Target, a cupin domain-containing protein from Pseudomonadota: MERSDLIFTDDARVAIITMSAGEESPWHHHTHVAKNIVCLSGNIVLQYGLQKTRVSLSPGQIHPIPPRVIHKLINSEKEPSSYLLIQKGSYDFVPSD

Starting binder, a nanobody: QVQLVESGGGLVQPGGSLRLSCVDSRSSSSSYDRNWYRQAPGKERELVAALLFTGRTRYADSVKGRFTISRDNAKNTVYLQMRDLKPEDTAVYYCNLSYPGDEFAQPWGQGTQVTVSS

Predicted starting complex, target first:
């Protein structure tokens, strides 16, 4: 995973994230952070919530991720995919294995 | 083969003090926050203290005024000074490095046990 920070403060972040082919995040949530992700290139799969709802994001599509919602990001493509991360709140990382 | 290695845990009576250490072999990157988390049995892992890359500190409400995070840049070591320890502070303590908002958290170490009991 690569990233390019555009805005970076103690409680807000805007960044471009590039996921390698086949890369997956772990399942996790954030206690206070609200996120929005916007697909920029390729295809980003979001899985979220207790039902593990699966959404595929094409370039230009946006999806929110509220605080305490477990989620996972996947690039199932054979090439890199990228998204814009818009994040607000005090960051933490709570793994959900 | 970079690893974060926690140490300094142990058994302590209520009201006691411990200082946890975390050696970070990645050294001088100014882009990372340094964090201490803890996890008690049956509970989810929670952030306890963060030393942000800006130099600011952040603490969980349950430890404010009792815990202090600091770093020794010459030794690449992050400390958690814990004072006035309570039974509720009993947990395995983990350090990690993070970029805030990173979906791919850095690997966790094995942690160090802190037990507060009479």
């Amino acid at each position: 995973m690569e990233r390019s920070d555009l805005i970076f403060t103690d409680d807000a972040r805007v960044a471009i994230i590039t996921m390698s082919a086949g890369e997956e995040s772990p399942w996790h949530h954030h206690t206070h952070v609200a996120k929005n992700i916007v697909c920029l290139s390729g295809n980003i799969v979001l899985q979220y919530g207790l039902q593990k709802t699966r959404v595929s994001l094409s370039p230009g599509q946006i999806h929110p991720i509220p605080p305490r919602v477990i989620h996972k990001l996947i690039n199932s493509e054979k090439e890199p995919s990228s998204y814009l991360l818009i994040q607000k709140g005090s960051y933490d990382f709570v793994p959900s294995d | 083969q970079v690893q974060l290695v926690e140490s300094g845990g142990g058994l302590v009576q209520p009201g006691g003090s411990l200082r946890l250490s975390c050696v970070d072999s990645r050294s001088s990157s100014s882009s990372y926050d340094r964090n201490w988390y803890r996890q008690a049995p049956g509970k989810e892992r929670e952030l306890v203290a963060a030393l942000l890359f800006t130099g600011r500190t952040r603490y969980a409400d349950s430890v404010k005024g009792r815990f202090t995070i600091s770093r020794d840049n010459a030794k690449n070591t992050v400390y958690l000074q814990m004072r006035d320890l309570k039974p509720e502070d009993t947990a395995v303590y983990y350090c990690n490095l993070s970029y805030p908002g990173d979906e791919f958290a850095q690997p966790w170490g094995q942690g160090t046990q802190v037990t507060v009991s009479s």

The site spanned several target strands and the loops around them. The binder's third hypervariable loop, CDR3, set acidic side chains against target R3, H28 and K35, and a phenylalanine against target M1 and M19. CDR2 gathered around target F8 and D10, while the framework met target D92 to V94. Residues are numbered sequentially along each chain, not by an antibody scheme, and every mutation was in the binder. All structures and binding outcomes here are computer predictions, not measurements.

## Variant 1

Three mutations came together: S to D at position 29, S to R at position 31 and A to P at position 105. Predicted affinity increased. In CDR1, S31 had only grazed target F8, whereas the longer, positive R31 lay against that ring and formed a salt bridge with target D5. In CDR3, P105 gained contact with target F93, and the unchanged S98 with target Y91. Position 29 stayed off the interface, making the other two mutations likelier contributors, though neither was isolated. This became the working design.

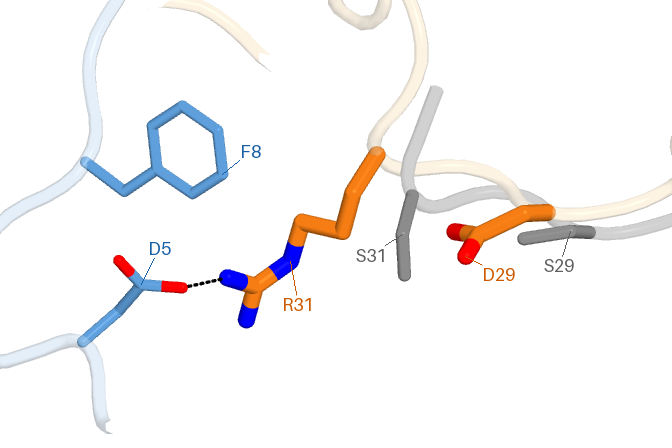
S to R at position 31 and S to D at position 29, with target D5 and F8; old side chains are gray, new ones orange and target residues blue. In every panel, a dashed line is a polar contact in that particular model; the text counts only contacts that most of the models share.

## Variant 2

R to F at position 31, G to Q at position 101 and E to P at position 103 were strongly disfavored by the calculation. No reliable binding pose emerged, so only the old contacts offered clues. Phenylalanine could not keep the salt bridge to target D5, nor proline the one to target K35. Binder E103 had also hydrogen-bonded to target H28 and H71.

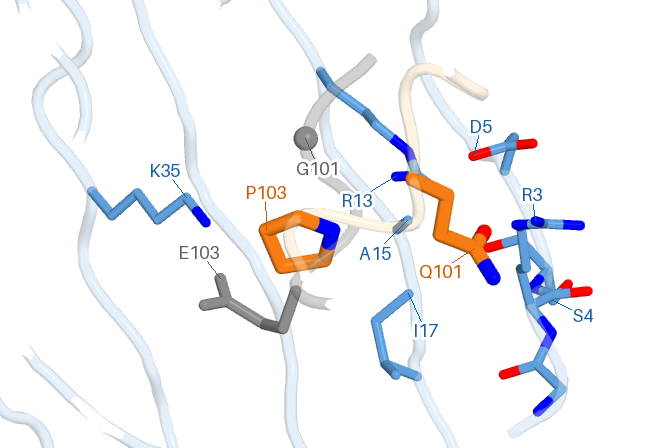
E to P at position 103 and G to Q at position 101, overlaid on the earlier pose, with target R3, R13 and K35.

## Variant 3

With E to Q at position 103, F to N at position 104 and P to F at position 105, predicted affinity fell sharply. The binder could not be placed with confidence. Glutamine lacks the charge that had paired with target K35, and asparagine is a small, polar substitute for a ring that had covered target M1, M19 and E23 to S25. Either loss may have mattered.

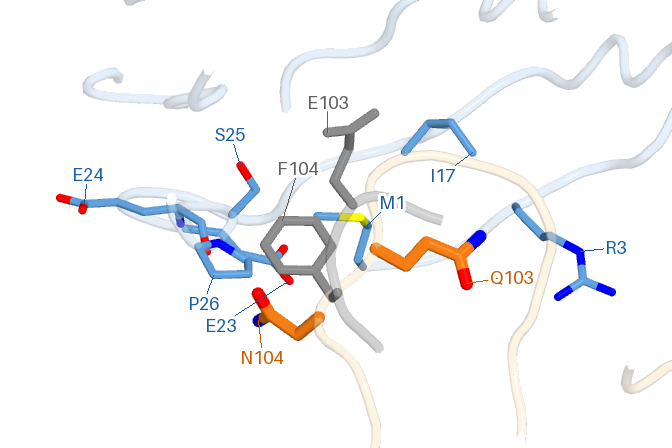
E to Q at position 103 and F to N at position 104, with target M1 and E23 to P26.

## Variant 4

E to D at position 103, alone, was expected to enhance affinity. Aspartate, one methylene shorter, kept the salt bridge to target K35 and the hydrogen bond and packing with target H28, but gave up target H71 and L73. The shorter acid perhaps fitted with less strain, though the contacts themselves did not explain the gain. D103 joined the working design.

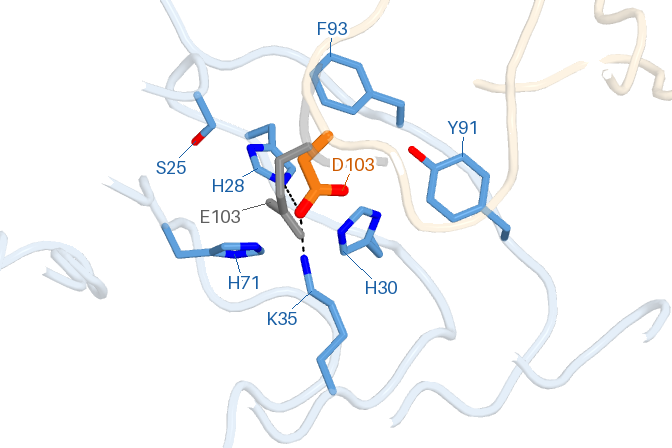
E to D at position 103, with target H28, K35 and H71.

## Variant 5

The variant with R to Y at position 58 was predicted to bind much more weakly, and its pose was uncertain. In CDR2, R58 had hydrogen-bonded to target S90 and the backbone of target D10. A rigid, neutral ring probably could not replace a flexible, positive side chain beside this acidic loop.

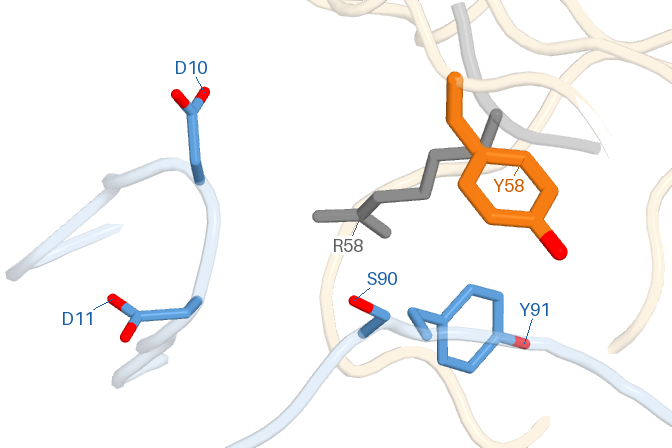
R to Y at position 58, with target D10, D11 and S90.

## Variant 6

Combining T to S at position 54, S to A at position 98 and Y to R at position 99 decreased predicted affinity. Binder S54 retained the hydrogen bond to target D10, but A98 hardly reached target Y91. Binder Y99 had rested against target R3, F8 and R13 and hydrogen-bonded to target D5. Arginine kept only the R3 contact, bringing like charges together, a plausible penalty.

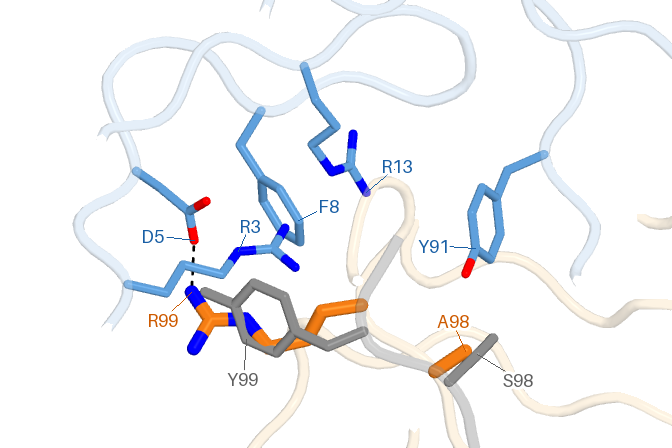
Y to R at position 99 and S to A at position 98, with target R3, D5 and Y91.

## Variant 7

The calculation strongly disfavored R to T at position 58, Y to A at position 99 and G to T at position 101. Binder T58 lost hold of target D10 and S90, and A99 touched only target R3. Binder T101 found new packing against target R3, A15 and I17, but its neighbor D102 lost its salt bridge to R3. Gains elsewhere, including a salt bridge from binder D33 to target R13, apparently did not compensate.

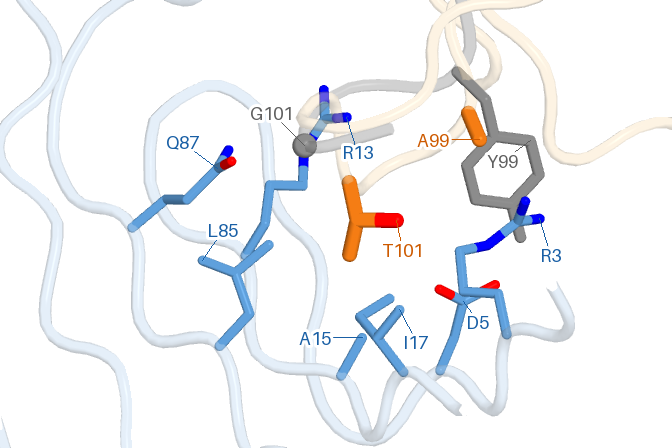
G to T at position 101 and Y to A at position 99, with target R3, A15 and I17.

## Variant 8

R to S at position 58, S to H at position 98 and D to E at position 103 were expected to reduce affinity greatly. Binder H98 reached target Y91 and F93, but S58 made no lasting contact. Binder E103 did not recover its earlier bonds to target H28 and K35, suggesting that the same residue can sit differently when its surroundings change.

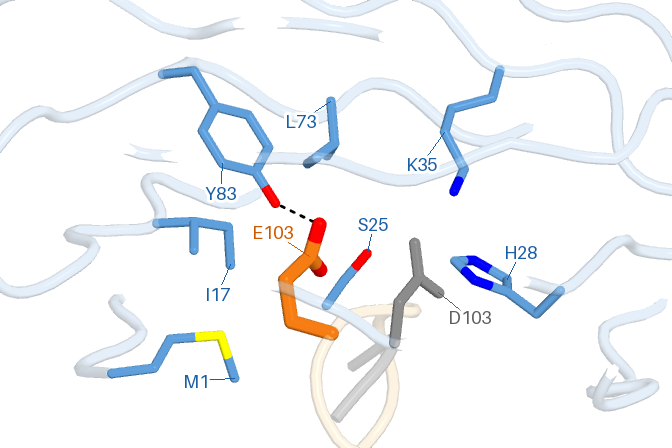
D to E at position 103, with target S25, H28 and K35.

## Variant 9

Predicted affinity dropped steeply with R to K at position 31, R to K at position 58 and G to Y at position 101. Binder K31 still paired with target D5 but left target F8, and K58 lost arginine's hydrogen bonds, so conserving charge did not conserve contacts. The bulky Y101 lay against target F8, R13 and Q87, while binder Y99 lost F8, possibly through crowding.

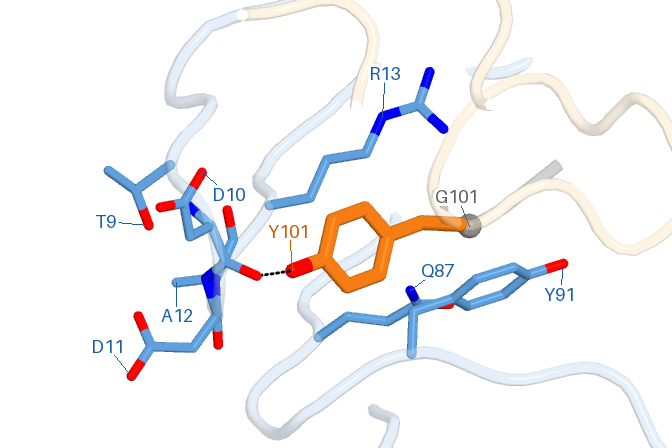
G to Y at position 101, with target R13, Q87 and Y91.

## Variant 10

A variant carrying F to W at position 53, R to G at position 56 and Y to L at position 99 was predicted to bind far more weakly. Each mutation removed something. Binder W53 kept target F8 but lost T9, glycine erased a salt bridge to target D10, and leucine, with neither ring nor hydroxyl, held only target R3.

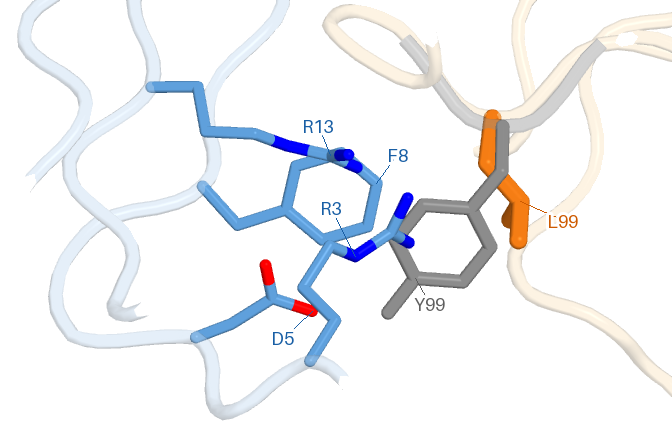
Y to L at position 99, with target R3, D5, F8 and R13.

## Variant 11

On its own, Y to R at position 99 lowered predicted affinity. Arginine gained a salt bridge to target D5 and a backbone hydrogen bond to target R3, but it sat close to R3's positive charge and lost the packing against target F8 and R13. A neutral aromatic residue seemed better suited to this patch of mixed charges.

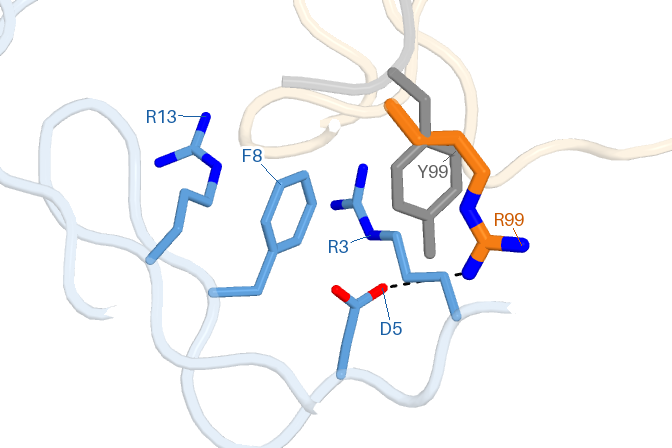
Y to R at position 99, with target R3, D5, F8 and R13.

## Variant 12

T to S at position 54 left predicted affinity essentially unchanged. The hydroxyl still hydrogen-bonded to target D10, although threonine's packing there disappeared, and binder R58 gained a salt bridge to target D11. The methyl group appeared dispensable, but the working design kept T54.

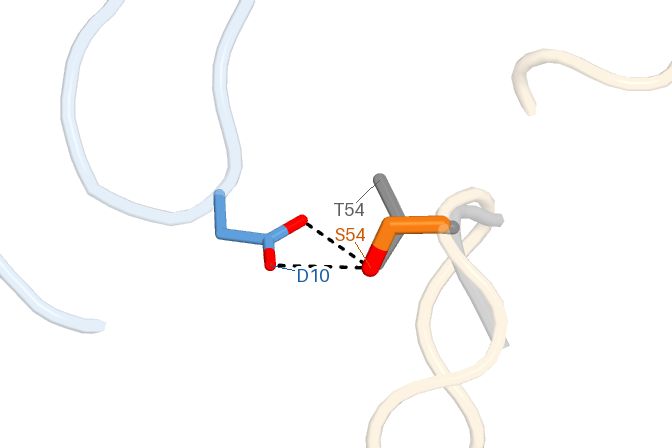
T to S at position 54, with target D10.

## Variant 13

Together, L to D at position 52, F to Y at position 53 and Y to R at position 99 were heavily disfavored by the calculation. Binder L52 had packed against target D10. Aspartate put a like charge there instead, and binder T54 lost its hydrogen bond to D10. With binder R99 again beside target R3, repulsion probably affected both CDR2 and CDR3. Binder Y53 also lost target T9.

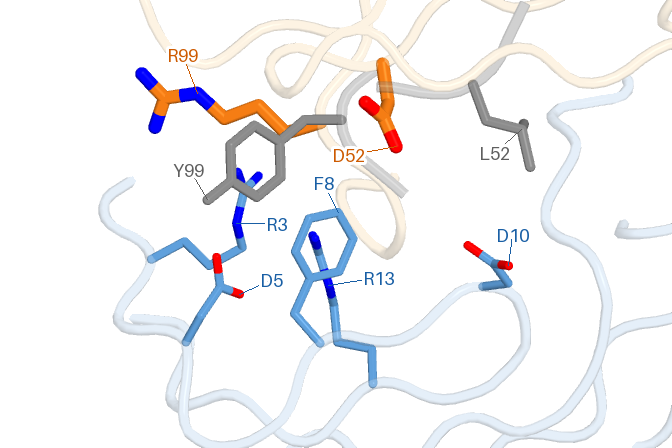
Y to R at position 99 and L to D at position 52, with target R3 and D10.

## Variant 14

R to G at position 31, D to E at position 33 and P to Y at position 105 brought a large decrease in predicted affinity. No dependable model of the complex resulted. Glycine could not supply arginine's contacts with target D5 and F8, a plausible cause, but the three effects could not be separated.

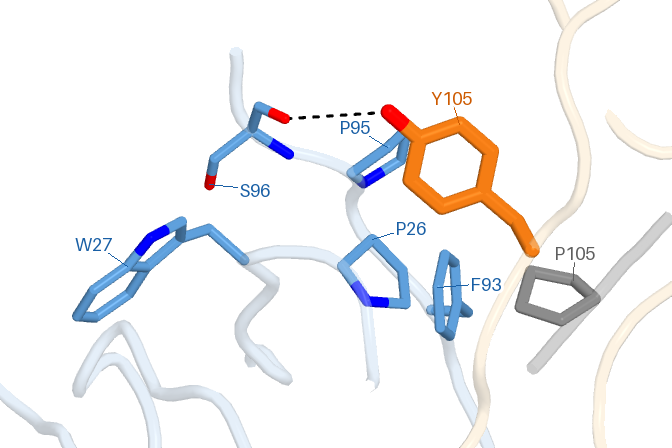
P to Y at position 105, with target F93 and P95.

## Variant 15

D to N at position 33, T to S at position 54 and P to Y at position 105 gave a variant predicted to bind more tightly. Neither N33 nor Y105 touched the target steadily, and S54 kept its bond to target D10, so the benefit may have been indirect. Binder Q106 took over the packing against target F93 and hydrogen-bonded to target Y91, and binder R58 paired with target D11, although P100 lost target F8. All three mutations entered the working design. Evidently tyrosine at 105 could be tolerated, which pointed to position 31 or 33 in the previous variant.

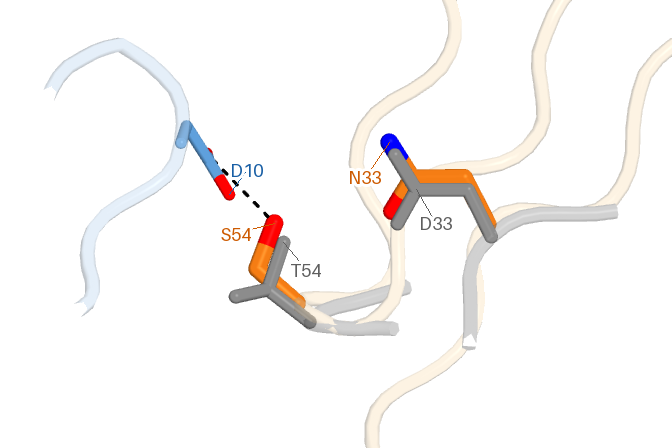
T to S at position 54 and D to N at position 33, with target D10.

## Variant 16

S to T at position 54, S to A at position 98 and Y to D at position 105 were expected to reduce affinity substantially. Threonine, a near-equal of serine earlier, restored packing against target D10. Binder A98 loosened the contact with target Y91, as in variant 6, and position 105 remained out of contact. These small changes did not account well for so large a drop.

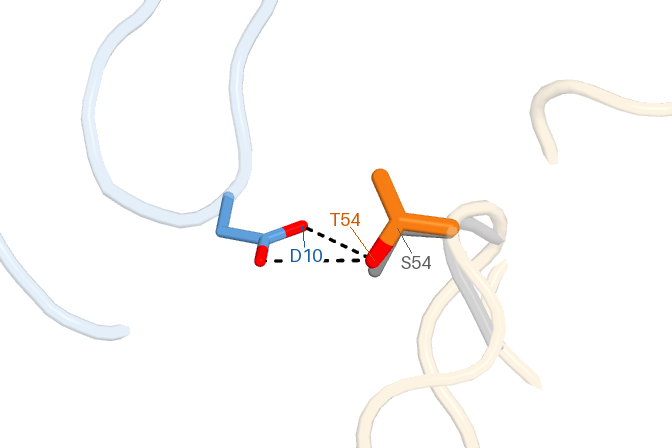
S to T at position 54, with target D10.

## Variant 17

Predicted affinity was far lower after S to N at position 54, S to D at position 98 and D to W at position 103. The binding geometry was unresolved. In the working design, D103 had hydrogen-bonded to target H28, H30 and Y91 and paired with target K35. A large, uncharged tryptophan was probably incompatible with that polar cluster.

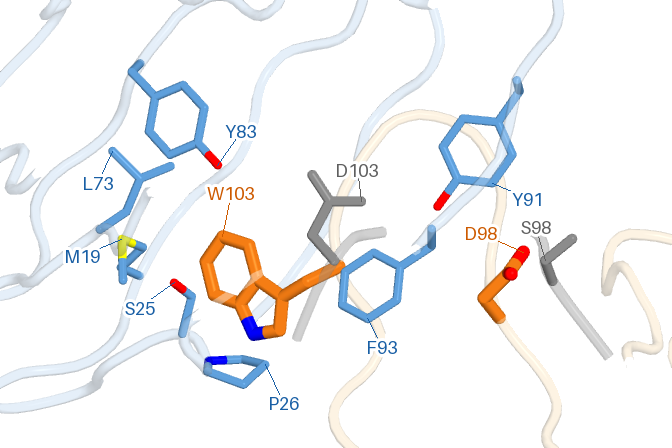
D to W at position 103 and S to D at position 98, with target Y83, Y91 and F93.

## Variant 18

R to P at position 58, D to W at position 102 and D to F at position 103 were strongly disfavored by the calculation, which found no convincing pose. The original residues had formed salt bridges with target D11, R3 and K35, respectively. None of the nonpolar replacements could do so, a likely reason for the result.

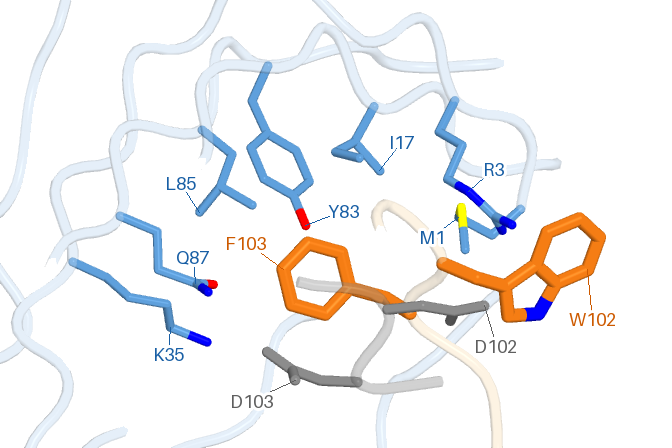
D to F at position 103 and D to W at position 102, overlaid on the earlier pose, with target R3 and K35.

## The resulting design

Variant 15 was the best overall: QVQLVESGGGLVQPGGSLRLSCVDSRSSDSRYNRNWYRQAPGKERELVAALLFSGRTRYADSVKGRFTISRDNAKNTVYLQMRDLKPEDTAVYYCNLSYPGDDFYQPWGQGTQVTVSS

It carried D29 and R31 from variant 1, D103 from variant 4, and its own N33, S54 and Y105. It was predicted to bind much more tightly than the starting nanobody, with a confidently modelled interface.

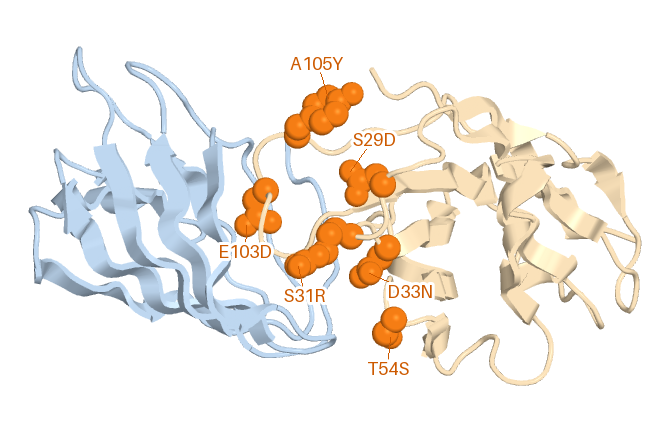
The whole final complex, with the target pale blue, the binder pale orange and side chains that differ from the start as orange spheres.

## What the predictions favor

In CDR3, the predictions favor a short acid at 103, facing target K35, H28 and H30, where aspartate outperformed glutamate in a direct comparison. They also favor tyrosine at 99, which packed against target R3, F8 and R13 while bonding to D5. Binder S98 against target Y91, a small G101, the acidic D102 against target R3 and the aromatic F104 against target M1 and M19 all appear worth keeping, though they were changed only in combinations.

In CDR2, the acidic target loop at D10 and D11 is best met by positive charges and hydrogen-bond donors: arginine at 58 most clearly, probably arginine at 56, and either serine or threonine at 54. In CDR1, arginine at 31 seems to suit target D5 and F8. Binder Q106 and framework residues, including Y37, L47 and W108, complete the interface along target Y91 to P95.

The calculations argue against a positive residue beside target R3, an acid beside target D10, bulk at binder 101 or 103, and the removal of established salt bridges. Much of that evidence came from combined mutations, and new contacts alone were a poor guide, since several variants gained some while their predicted affinity fell.